The target was dTDP-4-keto-6-deoxy-D-glucose epimerase from Nocardiaceae.

Target sequence: MRIRELAISGAWEFVPQLHGDSRGYFAEQFKVSEFERAVGRPFDLRQVNTSTSAAGVLRGIHYTEDPPGQAKYVTCLRGAFLDVVVDLRPNSPTFGQWDSVIIDGTQRNSVFVAEGLGHALLSLADDSTTTYLCSLEYTPEFDRDLDAFDPDLGIDWPTTDLDGNPLTYIRSAKDQVAPSFRDTFHLSATDH

Starting minibinder sequence: MKELTPEQEREFFEFIREYMEEMGLKNVSHFNFLRFLRRKYPGSEEIDVEELWERFREFVRSL

This is the structural model for those sequences.
């Protein structure tokens, strides 16, 4: 398994070895020992989710109030996503920055997102499917959103899929009315 | 200050490029771009940030 930390501390990419033959392939998608060796702590698995999305579906930005926080281990099983991580930790040297990874069903790669980070997924193909491990069961009182198109974050969302076809973004009503980065962190227009 | 001189603009864009390289970032957010601008050039409040930001994005795409 190839493992690397992203530019935002606490976000990691995991790329499994695929073992293929005429029947298909096998991959070890998550191993406790490799996660602990790389990240330096156990993953406290509390819930596993699956989602399937049409091309252009954008979910996020989502984060959990920390404490308690929610860490995620997000795997693409089919299709492809742009996986975006946003640093929402006010004392981080990368506060307000974002980074991204393409996750897809060919690589079967995963992104780990530590507590305190924001997360978003843009589907790049119909029937794109994720499964993700969560360190917190569904706890809506701690769920938080940020506007994925917030101009202060300036996330560079692709306008085409991987084949160059135009994407139309599809967002939930909740995500469409998500608050701004400046309002969430009580920043004025002149903060610096 | 209503705008950066061409030399100031190049120095500022290179400063941010160096920051991105040091941190391993492929981008800088508009929030941090503005924060760096205000810190590096006191009195820059009169600058058309959106125009400067768009030129910065073009600069990054050319790298």

All structures and binding effects were computed rather than measured.

The first mutant combined L25M, S29M and R38T, and was predicted to bind far less strongly than the starting design, which remained the baseline. In the binder's loop, Leu25 had rested against target Ala7 and Gln97, and Ser29 had hydrogen-bonded to target Gly96 and Gln97; Arg38, in helix 2, had lain against target His192. The mutant could not be placed reliably. Methionine lacks serine's hydroxyl, a possible cause, although the substitutions were not separated.

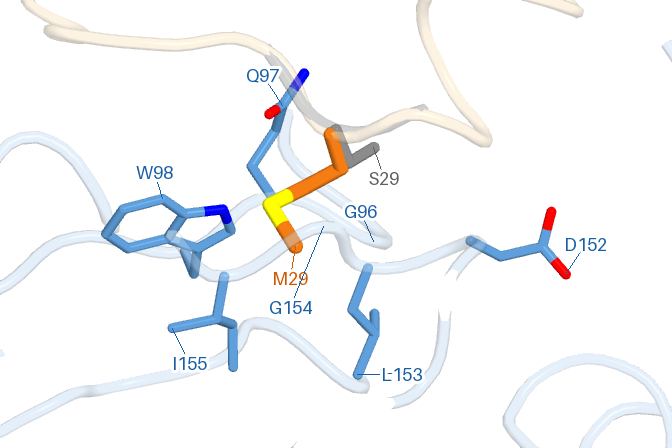
S29M overlaid on the baseline pose near target Gly96, Gln97 and Leu153, with the old side chain gray, the new orange and target residues blue. Only one of the repeated predictions is pictured each time, with dashes for its possible hydrogen bonds; some don't hold up in repeat predictions, and the text doesn't count them.

The binder bearing V28S was expected to adhere much worse than the baseline. Val28 had only grazed target Gln97, so contacts did not explain why no dependable complex formed. Valine may have helped shape the loop.

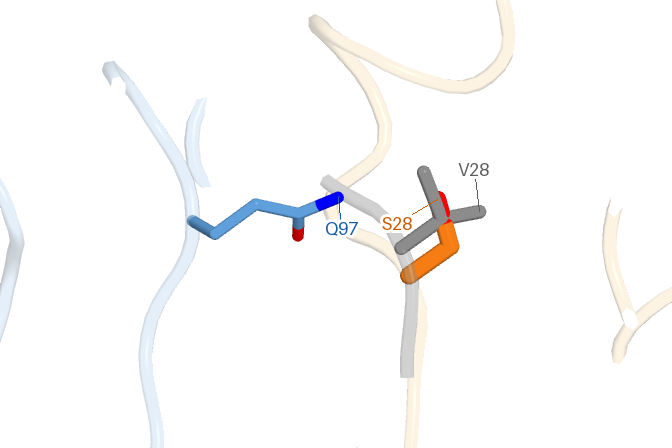
V28S beside target Gln97.

By prediction, F31G would make binding far weaker. Binder Phe31, in helix 2, had nestled among target Phe95, Asp152, Phe181 and Leu187, its backbone hydrogen-bonded to that of Asp152. Glycine gave no convincing placement, presumably because it left this largely hydrophobic patch unfilled.

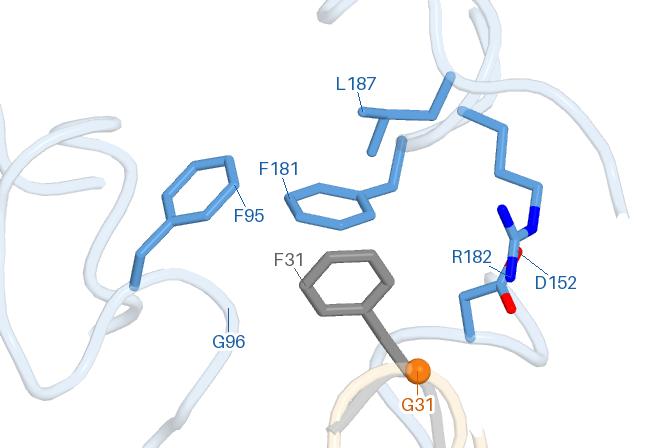
F31G overlaid on the baseline pose near target Phe95, Phe181 and Leu187.

F31M probably impaired binding, as modelled, though less severely than glycine had. No reliable arrangement replaced the ring's contacts with target Phe95, Phe181 and Leu187. Methionine, hydrophobic but flexible, seemed only a partial substitute for a flat aromatic surface.

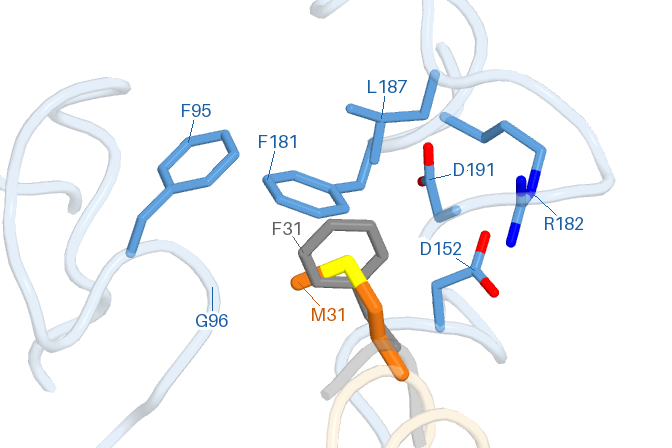
F31M among target Phe95, Asp152, Phe181 and Leu187.

When the V28R mutant was assessed, its computed binding fell far below the baseline's. The light touch on target Gln97 gave way to an uncertain placement. Since both small polar and long charged replacements had failed, the loop apparently preferred valine's compact, branched hydrocarbon.

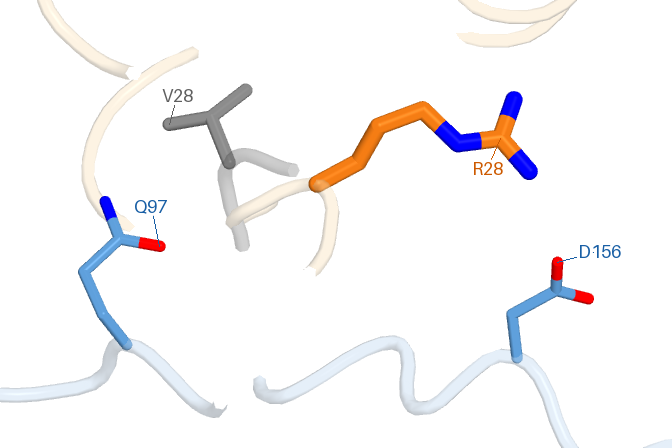
V28R overlaid on the baseline pose near target Gln97 and Asp156.

Bearing Y19F, K26E and R57M, the binder was predicted to hold the target much worse than the baseline. Tyr19, in helix 1, had scarcely met the target, whereas loop Lys26 and helix 3 Arg57 had formed salt bridges with target Asp99 and Asp156, respectively. No clear binding mode emerged. Removing both positive charges and setting a glutamate near Asp99 plausibly contributed.

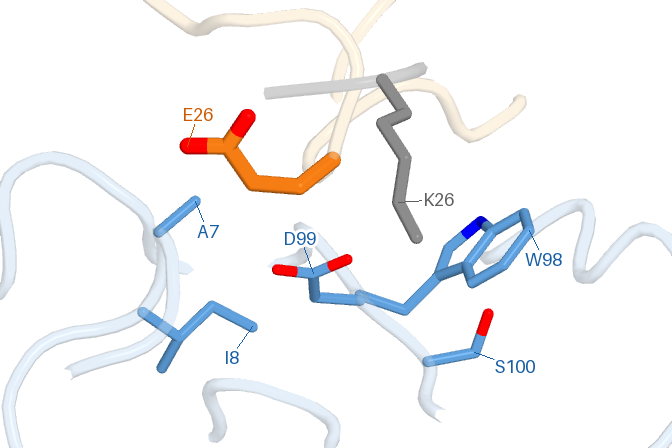
K26E overlaid on the baseline pose near target Asp99 and Ser100.

On the calculation, M23S, K26R and F31M together would make binding weaker. Binder Ser23, in helix 1, only brushed target Ala7, while Arg26 kept the bridge to target Asp99 but approached the like-charged target Arg4. Met31 retained target Asp152 and Phe181 while losing Phe95 and Leu187, and binder Asn32 lost its hydrogen bond to Phe95. Gains elsewhere, including a salt bridge from binder Arg61 to target Asp156, did not compensate. The decline resembled that of F31M alone, suggesting the missing ring as the cause.

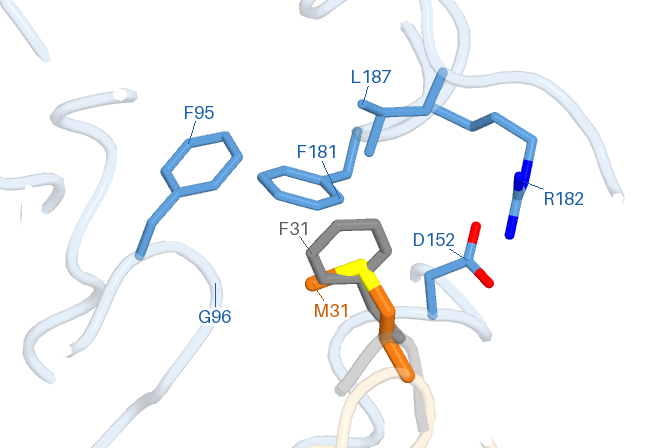
F31M near target Phe95, Asp152, Phe181 and Leu187.

K26R alone probably made little difference to modelled binding, and the baseline was kept. Lysine had engaged target Asp99 and the Ser100 backbone, whereas arginine here formed no lasting contact. That salt bridge therefore appeared dispensable.

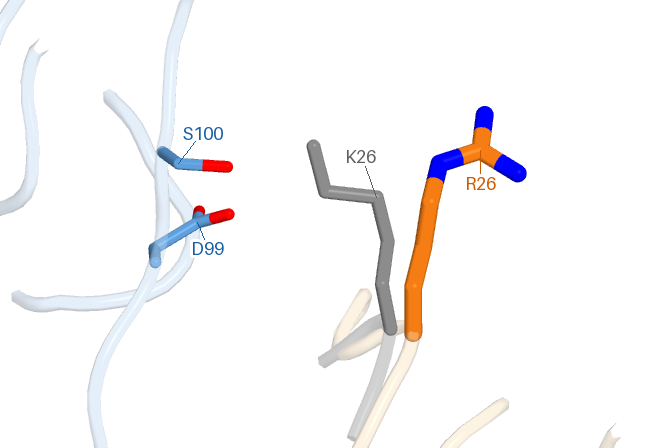
K26R beside target Asp99 and Ser100.

The G24V mutant was computed to bind far less strongly than the baseline. Binder Gly24 had merely skimmed target Ala7, yet valine left the complex poorly defined. Glycine permits backbone angles that valine disfavors, and the loop may have needed them.

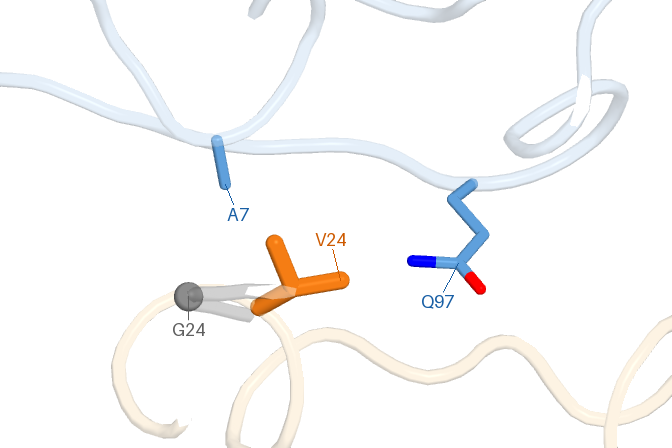
G24V near target Ala7 and Gln97.

The binder carrying F31S was expected to stick much worse than the baseline. It found no credible position on the target. Small, polar serine presumably could not cover target Phe95, Phe181 and Leu187 as the ring had.

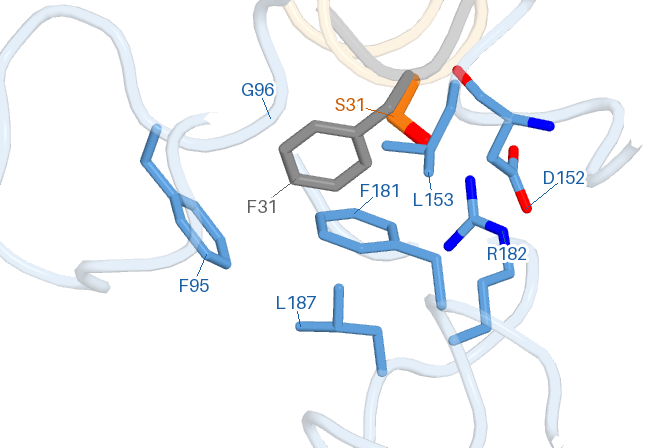
F31S overlaid on the baseline pose near target Phe95, Phe181 and Leu187.

According to the prediction, N27E would weaken binding greatly. Asn27, in the binder's loop, had leaned on target Trp98; with glutamate, no trustworthy contacts could be assigned. Added negative charge may have suited this aspartate-rich surface poorly.

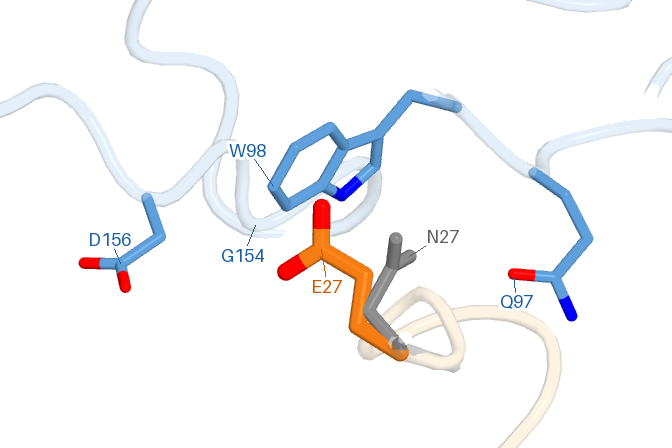
N27E overlaid on the baseline pose near target Trp98 and Asp156.

L25S, N27T and R39E together probably impaired computed binding severely. Binder Leu25 had contacted target Ala7 and Gln97, Asn27 had met target Trp98, and Arg39, in helix 2, had just reached target His192. The mutant's placement was uncertain. Lost loop packing or added negative charge could have been responsible.

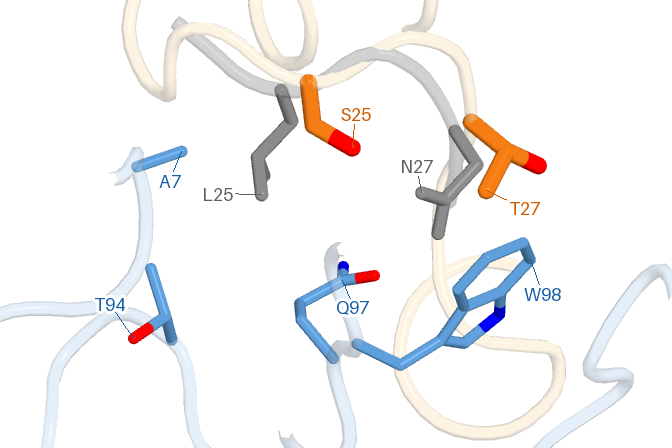
L25S and N27T overlaid on the baseline pose near target Ala7, Gln97 and Trp98.

The mutant with N27F, F31A and R39K was predicted to bind far less strongly than the baseline. It adopted no dependable orientation. Binder position 39 kept its charge, but position 27 gained bulk beside target Trp98 and position 31 lost its ring. The other Phe31 mutants made alanine a likely contributor, without clearing its companions.

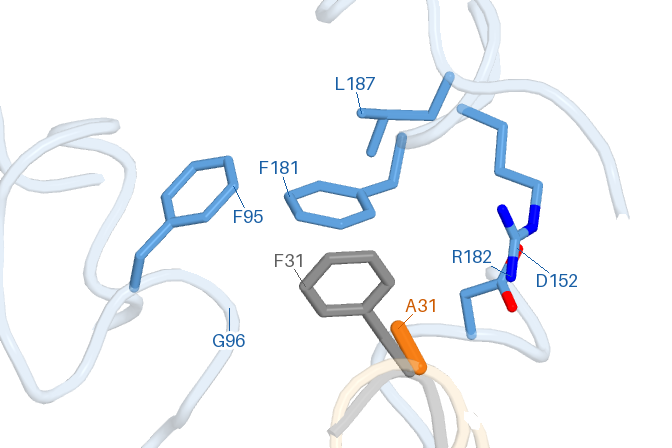
F31A overlaid on the baseline pose near target Phe95, Phe181 and Leu187.

The binder bearing L34V was expected to adhere better than the baseline, and replaced it. In helix 2, Leu34 had only grazed target Arg182, whereas Val34 settled against target His192, which binder Phe31 now also contacted. The shorter side chain may have made room for this terminal histidine.

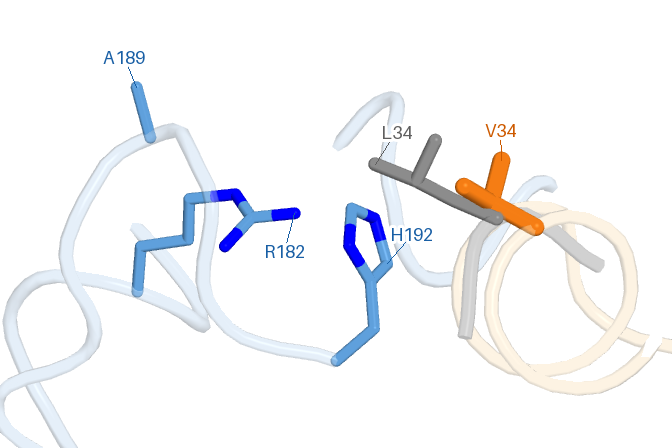
L34V near target Arg182, Ala189 and His192.

Added to L34V, S29N would by prediction make binding stronger, and this mutant became the baseline. Binder Ser29 had hydrogen-bonded to the target backbone at Gly96; Asn29 also reached it at Asp152 and Leu153, though it gave up a side-chain bond to target Gln97. Binder His30 and Phe31 lost their backbone bonds to Asp152. The amide's longer reach apparently outweighed these losses.

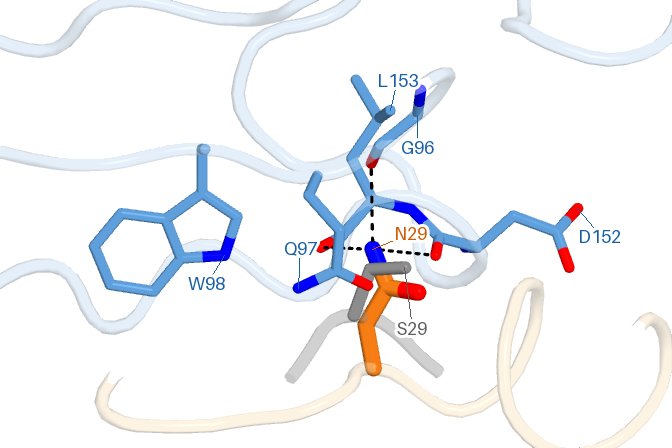
S29N among target Gly96, Gln97, Asp152 and Leu153.

N29S, N32T and R38Y together probably improved modelled binding over that baseline, and were carried forward. Restored to serine, binder position 29 kept its bonds to target Gly96 and Gln97 but surrendered those to Asp152 and Leu153. In helix 2, Thr32 preserved asparagine's hydrogen bond to target Gln97 but not that to Phe95, and Tyr38 lightly touched target Thr190 and His192, where the baseline's arginine had no persistent partner. Binder Leu25 and Asn27 gained contacts with target Asp99 and Trp98, respectively, Met23 shifted from target Thr94 to Ala7, and Tyr19 lost a bond to target Pro93. The loop may have seated better, but no single substitution could be credited.

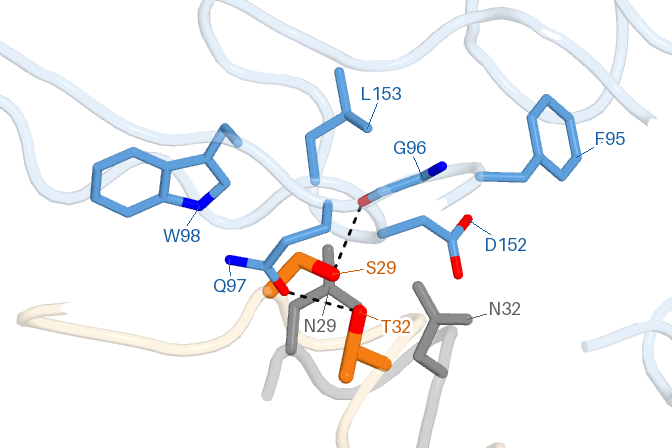
N29S and N32T near target Phe95, Gly96 and Gln97.

This last mutant was the best overall. It differed from the start by L34V, N32T and R38Y, and was predicted to bind far better, with a confidently modelled interface.

Final sequence: MKELTPEQEREFFEFIREYMEEMGLKNVSHFTFVRFLYRKYPGSEEIDVEELWERFREFVRSL

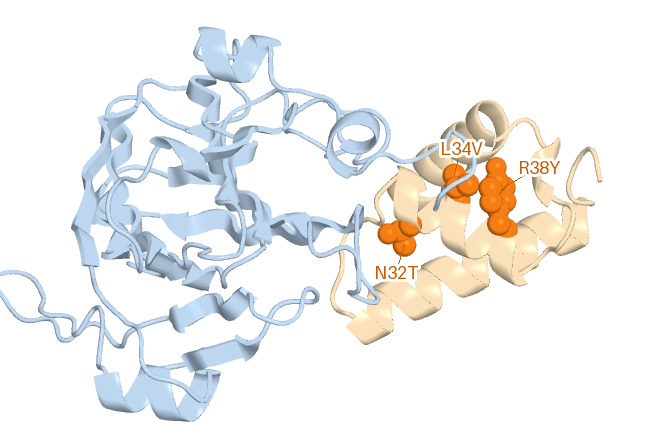
The final complex, with the target pale blue, the binder pale orange and side chains differing from the start as orange spheres.

Overall, the predictions favored an interface carried by the binder's loop and helix 2. Position 31 called for phenylalanine against target Phe95, Phe181 and Leu187, supported by compact Val34 against target His192 and by Arg35 bonding to the target backbone. Small polar side chains suited positions 29 and 32, near target Gly96 and Gln97, with serine and threonine in the best combination, alongside Tyr38. The loop fared best retaining Gly24, Leu25, Asn27 and Val28, while position 26 accepted lysine or arginine. The predictions argued against removing the ring at 31, adding bulk at 24, making 28 polar or, more tentatively, bringing acidic residues toward the target's aspartates.